# Designing a minibinder for a DUF1844 domain-containing protein

The target is a DUF1844 domain-containing protein from Desulfovibrionales.

Target sequence: MSEDGQDDLKCVCSDLPQLDFGTFVLSMSSSALVHLGDVPEPESGRIVKNIPAAKQTIDILCMLESKTRGNLTDQESRLLRDMLFELRMKYVQHTD

Starting binder: MSIAERARRFYRASVRSVRRVRRSGRLTSRDISEFLRALVELIRFSYEAKRRAARNPTPRHRREVRIVARLKQAFIDEFLKLFA

Predicted starting complex, target first:
């Protein structure tokens, strides 16, 4: 596969909508919010506070920011930065 | 009201807020929090529709799953425009 061939590769989950970076970041951010107990868990409808899972989700986004540095559009970079800022602030509020 | 009708009303109200913030040119931490909560609510509508269709698989119920999924994605697309 040449370097130009990277654009020919796509997700092999062809029966699902193509995942884009922005949708993925927002989905992870909403999951962190649920784990922090800010909103009910969607499937059960109950508040299920799971601070370790929230931390893990935020840490994944932090790692993503580091690993994608220099490789994001301006829009993607602003999104990830702003989501991480919001989630870190909320995490501190729930953990003191 | 049907699940899809409730989801559509919620979507319309939520998108109005997103568009108002976009026109203002100023996105605050409170706005981000509000819109993340709205996304979770649309995910909840999606689970509600899926649960009903699993219990009673009719064409109408399956169609409402698709409608709610489209509303959720449309909201995500509007939310993402705030970072353009």
């Amino acid at each position: 596969m040449s370097e130009d061939g990277q654009d020919d590769l796509k997700c092999v989950c062809s029966d699902l909508p193509q995942l884009d970076f922005g949708t993925f970041v927002l989905s992870m951010s909403s999951s962190a919010l649920v784990h922090l107990g800010d909103v009910p868990e969607p499937e059960s409808g109950r508040i299920v506070k799971n601070i370790p899972a929230a931390k893990q989700t935020i840490d994944i986004l932090c790692m993503l920011e580091s690993k994608t540095r220099g490789n994001l559009t301006d829009q993607e970079s602003r999104l990830l930065r702003d989501m991480l800022f919001e989630l870190r602030m909320k995490y501190v509020q729930h953990t003191d | 009201m049907s699940i899809a009708e409730r989801a559509r009303r919620f979507y319309r109200a939520s998108v109005r807020s997103v568009r108002r913030v976009r026109r203002s040119g100023r996105l605050t931490s409170r706005d981000i929090s509000e819109f993340l909560r709205a996304l979770v609510e649309l995910i909840r509508f999606s689970y509600e529709a899926k649960r009903r269709a699993a219990r009673n698989p009719t064409p109408r119920h399956r169609r409402e799953v698709r409608i709610v999924a489209r509303l959720k994605q449309a909201f995500i697309d509007e939310f993402l425009k705030l970072f353009a």

All structures and binding effects described here are computed, and none is measured experimentally.

## Round 1: p.Arg44His and p.Tyr47Val

On the binder's second helix, Arg44 rests against target loop residue Pro42, and Tyr47 against Pro42 and Glu43. Under p.Arg44His and p.Tyr47Val, the interface is predicted to become much weaker than in the starting design, which remains the running best.

Both replacements keep these contacts, and His44 adds packing and a backbone hydrogen bond with target Pro40. The contacts do not explain the loss.

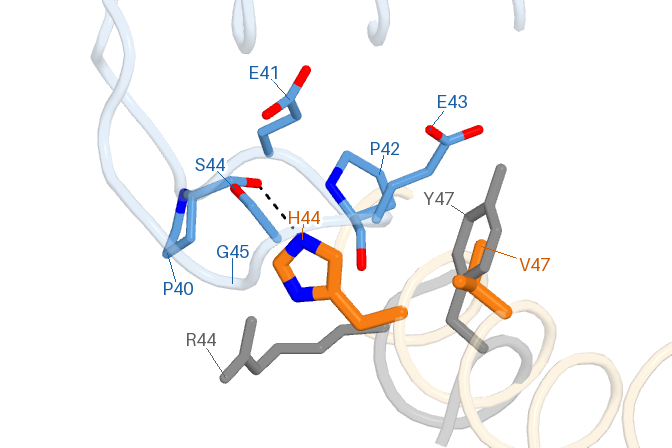
Mutations p.Arg44His and p.Tyr47Val beside target Pro40 to Gly45, with old side chains gray, new ones orange and target residues blue. Dashes in these pictures mark polar contacts in a single prediction; some don't hold up in repeat predictions, and the text doesn't count them.

## Round 2: p.Ile32Val and p.Arg37Lys

Also on helix 2, binder Ile32 meets target Met83 and Glu86, while Arg37 lies against target Val39, near the like charge of Lys90. With p.Ile32Val and p.Arg37Lys, predicted affinity falls far below the running best.

The variant cannot be placed reliably on the target. Both mutations are conservative, but either shorter side chain might lose useful reach.

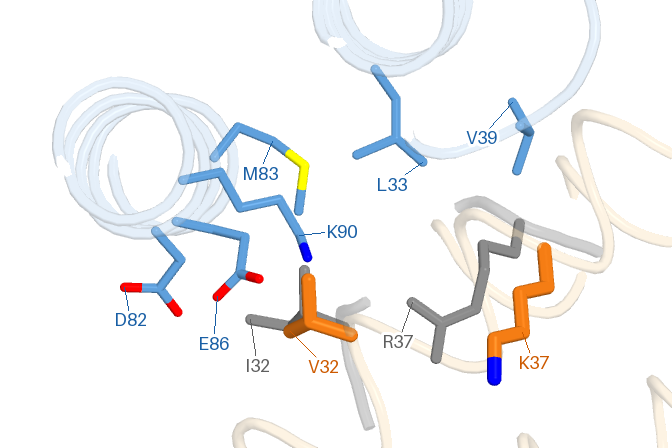
Mutations p.Ile32Val and p.Arg37Lys, overlaid on the earlier pose, near target Val39, Met83, Glu86 and Lys90.

## Round 3: p.Val40Phe and p.Phe79Thr

Binder Val40 nestles among target Ser30, Val34 and Val39, and Phe79, on helix 3, covers target Leu26. The variant with p.Val40Phe and p.Phe79Thr is modelled as a severely compromised binder.

No dependable binding arrangement emerges. A ring may overcrowd the space that fits valine, threonine may leave Leu26 exposed, or both.

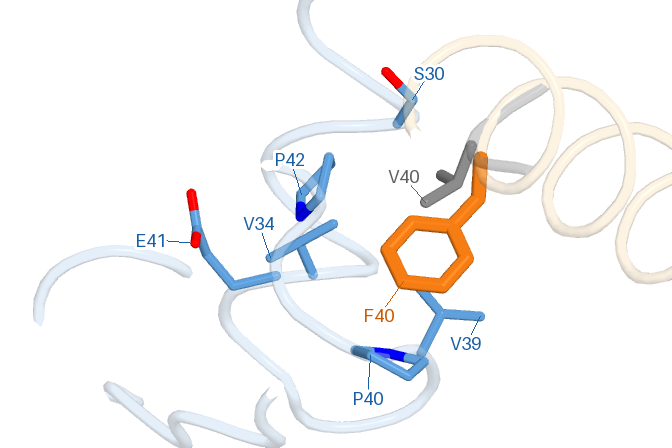
Mutation p.Val40Phe, overlaid on the earlier pose, among target Ser30, Val34 and Val39.

## Round 4: p.Leu80Ser

Binder Leu80, on helix 3, sits against target Gly22, Leu26 and Leu79, and its backbone hydrogen-bonds to Gln75. The computed annotation for p.Leu80Ser is strongly affinity-reducing.

Ser80 only grazes target Asp20 and Thr23, and the binder shifts. Its Phe79 and Phe83 move against target Gly22, while helix 2 loses contacts with target Val39, Glu86 and Lys90. Leucine probably provides a hydrophobic anchor that small, polar serine cannot.

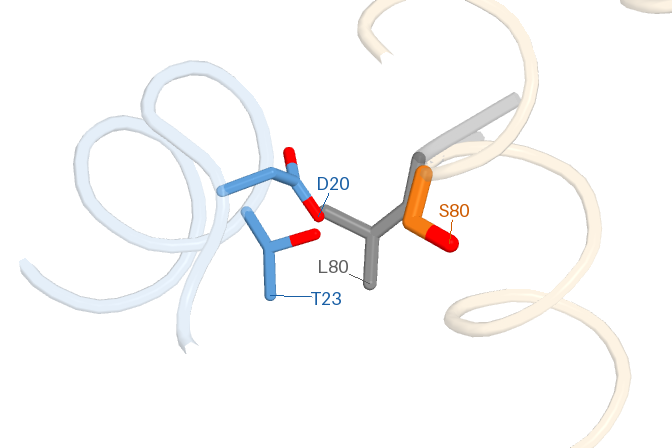
Mutation p.Leu80Ser near target Asp20 and Thr23, with the old binder overlaid on the new pose.

## Round 5: p.Arg44Asn and p.Ile76Met

Binder Arg44 leans on target Pro42, and Ile76, on helix 3, on target Thr23. Under p.Arg44Asn and p.Ile76Met, the interface is expected to weaken greatly.

The modelled placement is too uncertain to supply contacts. Asparagine lacks arginine's length and charge, and methionine is more flexible than branched isoleucine; either difference could matter.

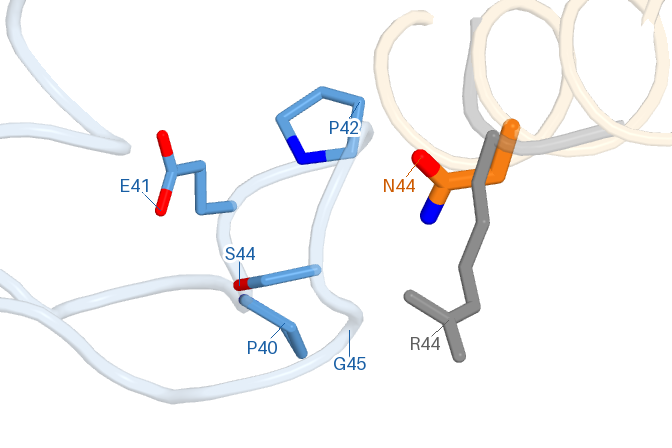
Mutation p.Arg44Asn beside target Pro40, Glu41 and Pro42.

## Round 6: p.Ser33Thr

Binder Ser33, on helix 2, hydrogen-bonds to target Glu86 and Lys90. With p.Ser33Thr, predicted affinity rises above the running best, and the mutation is carried forward.

Thr33 keeps the bond to Glu86 and now packs against Lys90 instead of bonding to it. The likely benefit is threonine's methyl group, which adds nonpolar surface for lysine's hydrocarbon stem without sacrificing the hydroxyl.

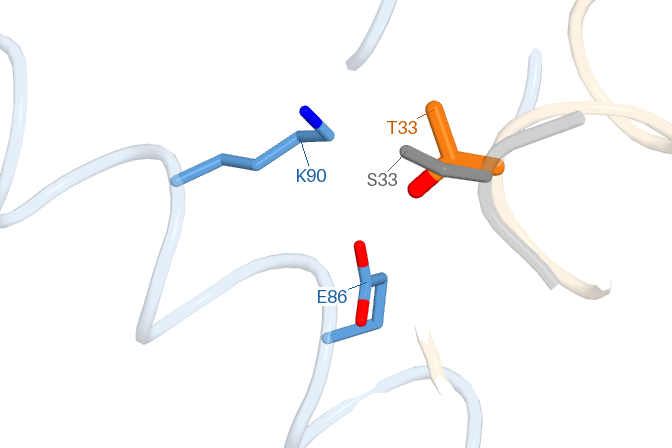
Mutation p.Ser33Thr with target Glu86 and Lys90.

## Round 7: p.Arg51Leu and p.Phe83Gly

In the running best, binder Arg51 just brushes target Glu43. Phe83, near the end of helix 3, lies across target Leu79, Asp82 and Met83, with a backbone hydrogen bond to Arg78. The variant with p.Arg51Leu and p.Phe83Gly is predicted to be a far poorer binder.

Its position on the target is unresolved. Glycine removes the whole ring and tends to loosen helices, making it the likelier cause, although neither mutation is tested alone.

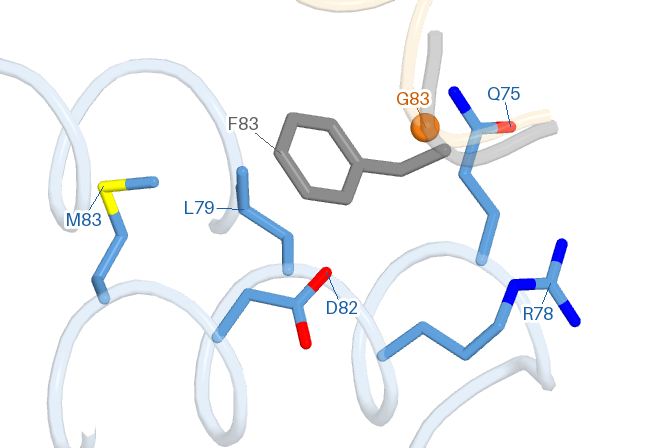
Mutation p.Phe83Gly facing target Arg78, Leu79, Asp82 and Met83.

## Round 8: p.Leu36Arg and p.Arg37Asn

Binder Leu36, on helix 2, fits against target Ser29, Leu33 and Met83, while Arg37 contacts target Val39. Together, p.Leu36Arg and p.Arg37Asn are annotated as sharply reducing predicted affinity.

No credible complex results. Burying arginine's charge in a largely nonpolar patch is probably costly, and asparagine may be too short to reach Val39.

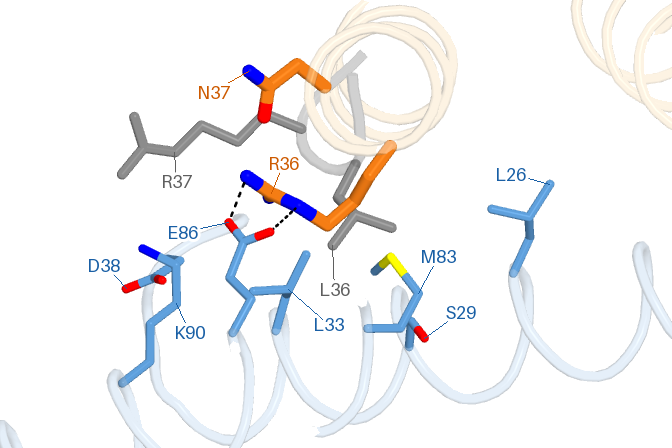
Mutations p.Leu36Arg and p.Arg37Asn near target Ser29, Leu33, Asp38 and Met83.

## Round 9: p.Ile32Arg and p.Tyr47Ala

Binder Ile32 touches target Met83 and Glu86, and Tyr47 covers target Pro42 and Glu43. Under p.Ile32Arg and p.Tyr47Ala, the interface is predicted to become stronger, so both join the running best.

Arg32 retains isoleucine's packing and adds salt bridges to target Asp82 and Glu86, whereas Ala47 scarcely reaches Glu43. Charge pairing is a plausible source of the gain, but the two effects are not separated. The ring at position 47 appears dispensable here.

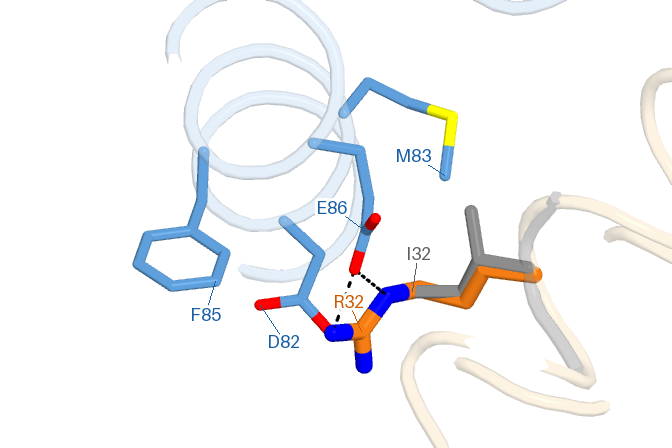
Mutation p.Ile32Arg with target Asp82, Met83, Phe85 and Glu86.

## Round 10: p.Arg32Tyr and p.Thr33Ala

Binder Arg32 pairs with target Asp82 and Glu86 and lies along Met83, while Thr33 rests on target Lys90. With p.Arg32Tyr and p.Thr33Ala, computed affinity drops far below the running best.

Tyr32 keeps the packing and hydrogen-bonds to Asp82, but cannot form salt bridges. Ala33 only skims target Leu33 and Lys90. These losses apparently outweigh a new contact between binder Phe79 and target Met83.

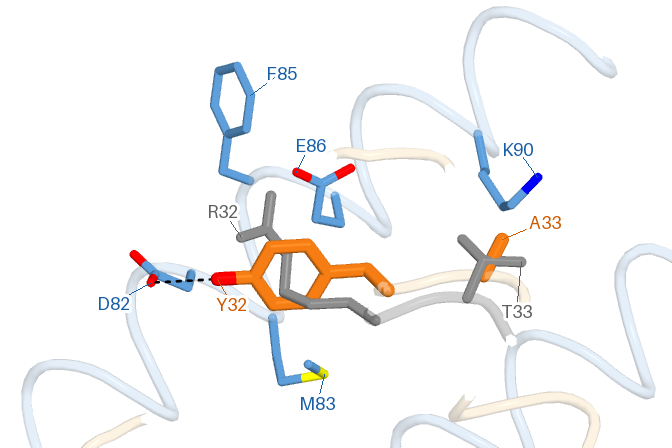
Mutations p.Arg32Tyr and p.Thr33Ala opposite target Asp82, Met83, Glu86 and Lys90.

## Round 11: p.Arg37Lys

Binder Arg37 now forms a salt bridge with target Asp38, besides touching Val39 and lying near Lys90. Variant p.Arg37Lys is modelled as roughly equivalent to the running best and is not carried forward.

Lys37 keeps only the Val39 contact. Losing the salt bridge may be offset by less repulsion from Lys90. This tolerance casts suspicion on p.Ile32Val in round 2, though the surrounding sequence has since changed.

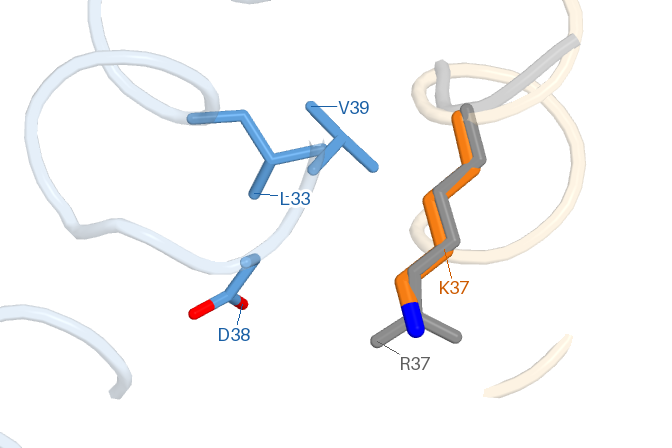
Mutation p.Arg37Lys near target Leu33, Asp38 and Val39.

## Round 12: p.Arg32Gln and p.Leu80Asn

Binder Arg32 bridges target Asp82 and Glu86, and Leu80 occupies the patch of target Gly22, Leu26 and Leu79. The predicted annotation for p.Arg32Gln with p.Leu80Asn is heavily affinity-reducing.

Modelling yields no trustworthy orientation. Glutamine removes the positive charge, and asparagine puts a polar group on nonpolar surface, as serine does in round 4. Both may contribute.

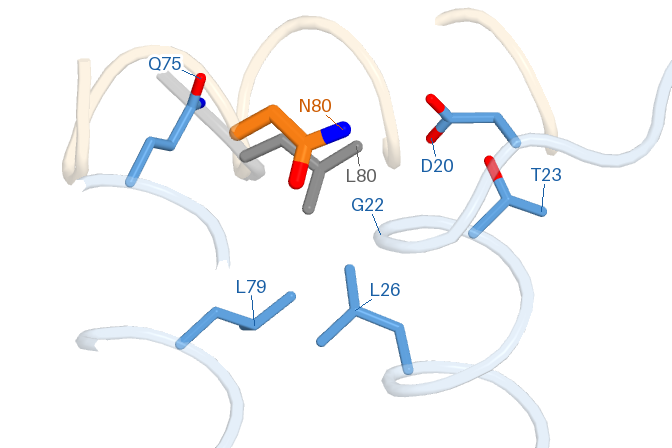
Mutation p.Leu80Asn, overlaid on the earlier pose, among target Gly22, Leu26, Gln75 and Leu79.

## Round 13: p.Arg44Lys and p.Phe79Met

Binder Arg44 contacts target Pro42, and Phe79 contacts target Leu26. Under p.Arg44Lys and p.Phe79Met, the interface is expected to become weaker than in the running best.

Each replacement keeps its partner. However, binder Leu80 loses target Leu79, and binder Arg37 trades its salt bridge with target Asp38 for a backbone hydrogen bond. Small packing changes may be spreading across the interface, from either mutation.

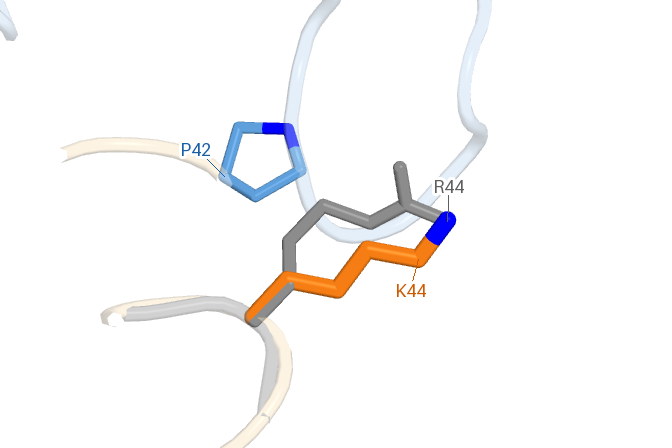
Mutation p.Arg44Lys at target Pro42, with the old binder overlaid on the new pose.

## Round 14: p.Ile43Arg and p.Phe83Tyr

Binder Ile43, on helix 2, touches target Pro42. Phe83 covers target Leu79, Asp82 and Met83, and its backbone bonds to Arg78. The variant with p.Ile43Arg and p.Phe83Tyr is predicted to be an improved binder and becomes the running best.

Arg43 stays against Pro42 and hydrogen-bonds to target Ser30 and Ser31. Tyr83 keeps the backbone bond, packs against Arg78, Leu79 and Asp82, and adds a hydrogen bond to Asp82. Binder Arg32 and Ala47 also gain packing. Both mutations add polar bonds while preserving nonpolar contact, so either or both may help.

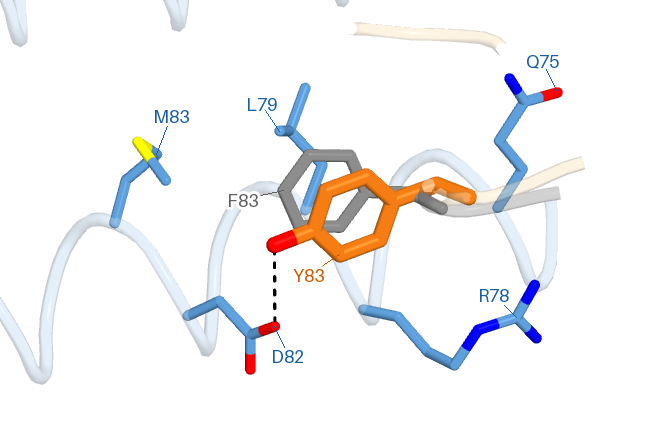
Mutation p.Phe83Tyr with target Arg78, Leu79, Asp82 and Met83.

## Round 15: p.Leu39Lys and p.Ile76Ala

Binder Leu39, on helix 2, lies against target Leu26 and Ser30, and Ile76 against target Thr23. Together, p.Leu39Lys and p.Ile76Ala are annotated as lowering predicted affinity relative to the running best.

Lys39 keeps Leu26 and hydrogen-bonds to target Ser27, but Ala76 hardly meets the target, and binder Arg43 loses its bond to Ser30. The new bond seemingly fails to repay these losses.

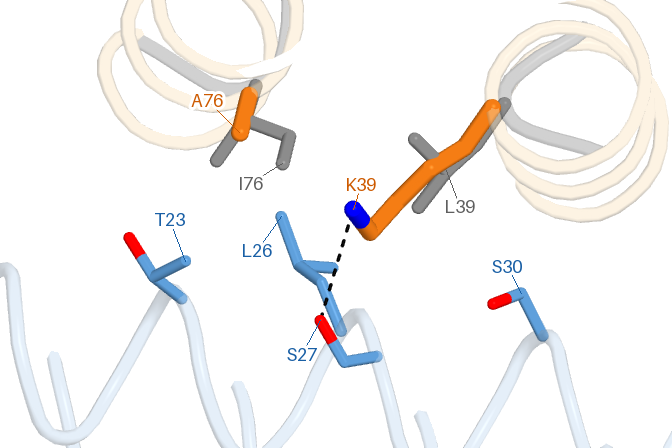
Mutations p.Leu39Lys and p.Ile76Ala near target Thr23, Leu26, Ser27 and Ser30.

## Round 16: p.Leu36Ala

Binder Leu36 now sits among target Ser29, Ser30 and Met83. Under p.Leu36Ala, the interface is predicted to become far weaker.

Ala36 makes only glancing contact with target Ser30 and Leu33. Binder Arg32 also loses its packing on target Met83 and Glu86, and Thr33 comes away from Lys90. Leucine probably both fills this space and helps seat its neighbours.

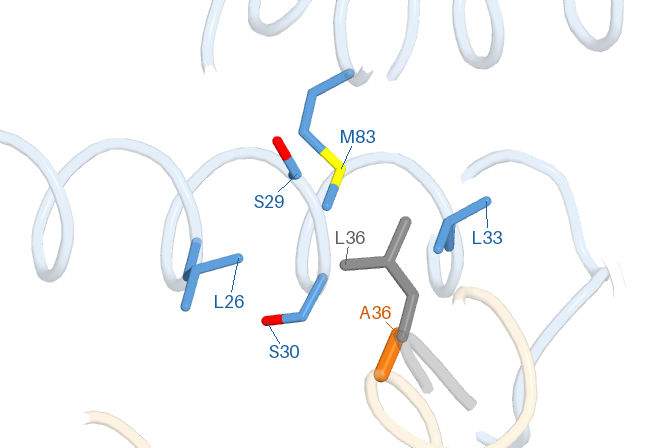
Mutation p.Leu36Ala facing target Ser29, Ser30, Leu33 and Met83.

## Round 17: p.Ala84Met

Ala84, the binder's terminal residue, lies beyond helix 3 and lightly touches target Gln75 and Arg78. With p.Ala84Met, predicted affinity about matches the running best, and the mutation is not kept.

Met84 is just as peripheral, so its extra bulk probably finds nothing to fill.

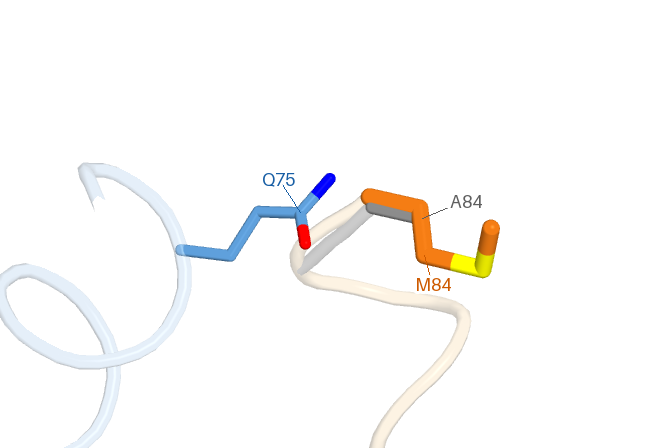
Mutation p.Ala84Met near target Gln75.

## The resulting design

The best design overall comes from round 14 and carries p.Ile32Arg, p.Ser33Thr, p.Ile43Arg, p.Tyr47Ala and p.Phe83Tyr. Its interface is modelled with confidence, and it is predicted to bind far better than the starting design.

Final binder: MSIAERARRFYRASVRSVRRVRRSGRLTSRDRTEFLRALVELRRFSAEAKRRAARNPTPRHRREVRIVARLKQAFIDEFLKLYA

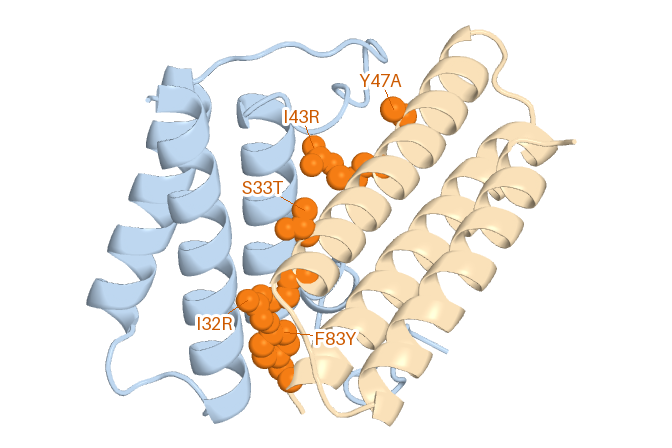
The final complex, with the target pale blue, the binder pale orange and side chains that differ from the start as orange spheres.

## What this target wants from a binder

The predictions favor a hydrophobic core supplied by helices 2 and 3. The clearest evidence is for binder Leu36, against target Met83, and Leu80, against target Gly22 and Leu26, since shrinking either alone is very costly. Paired mutations also suggest keeping Leu39 and Phe79 on target Leu26, Ile76 on Thr23, and a compact Val40 beside Val34 and Val39.

Around this core, the predictions favor side chains that both pack and make polar bonds. Binder Thr33, facing target Lys90, is the only gain shown in isolation. Arg32 complements the target's acidic Asp82 and Glu86, Arg43 reaches its Ser30 and Ser31, and Tyr83 bonds to its Asp82. Binder position 37 accepts arginine or lysine, position 47 can be small, and position 84 gains nothing from methionine. Arg44 is best retained, although its replacements are never tested alone.

The predictions argue against small or polar side chains in the core, against stripping the charge from position 32 or the ring from position 83, and against trading established packing for a new hydrogen bond.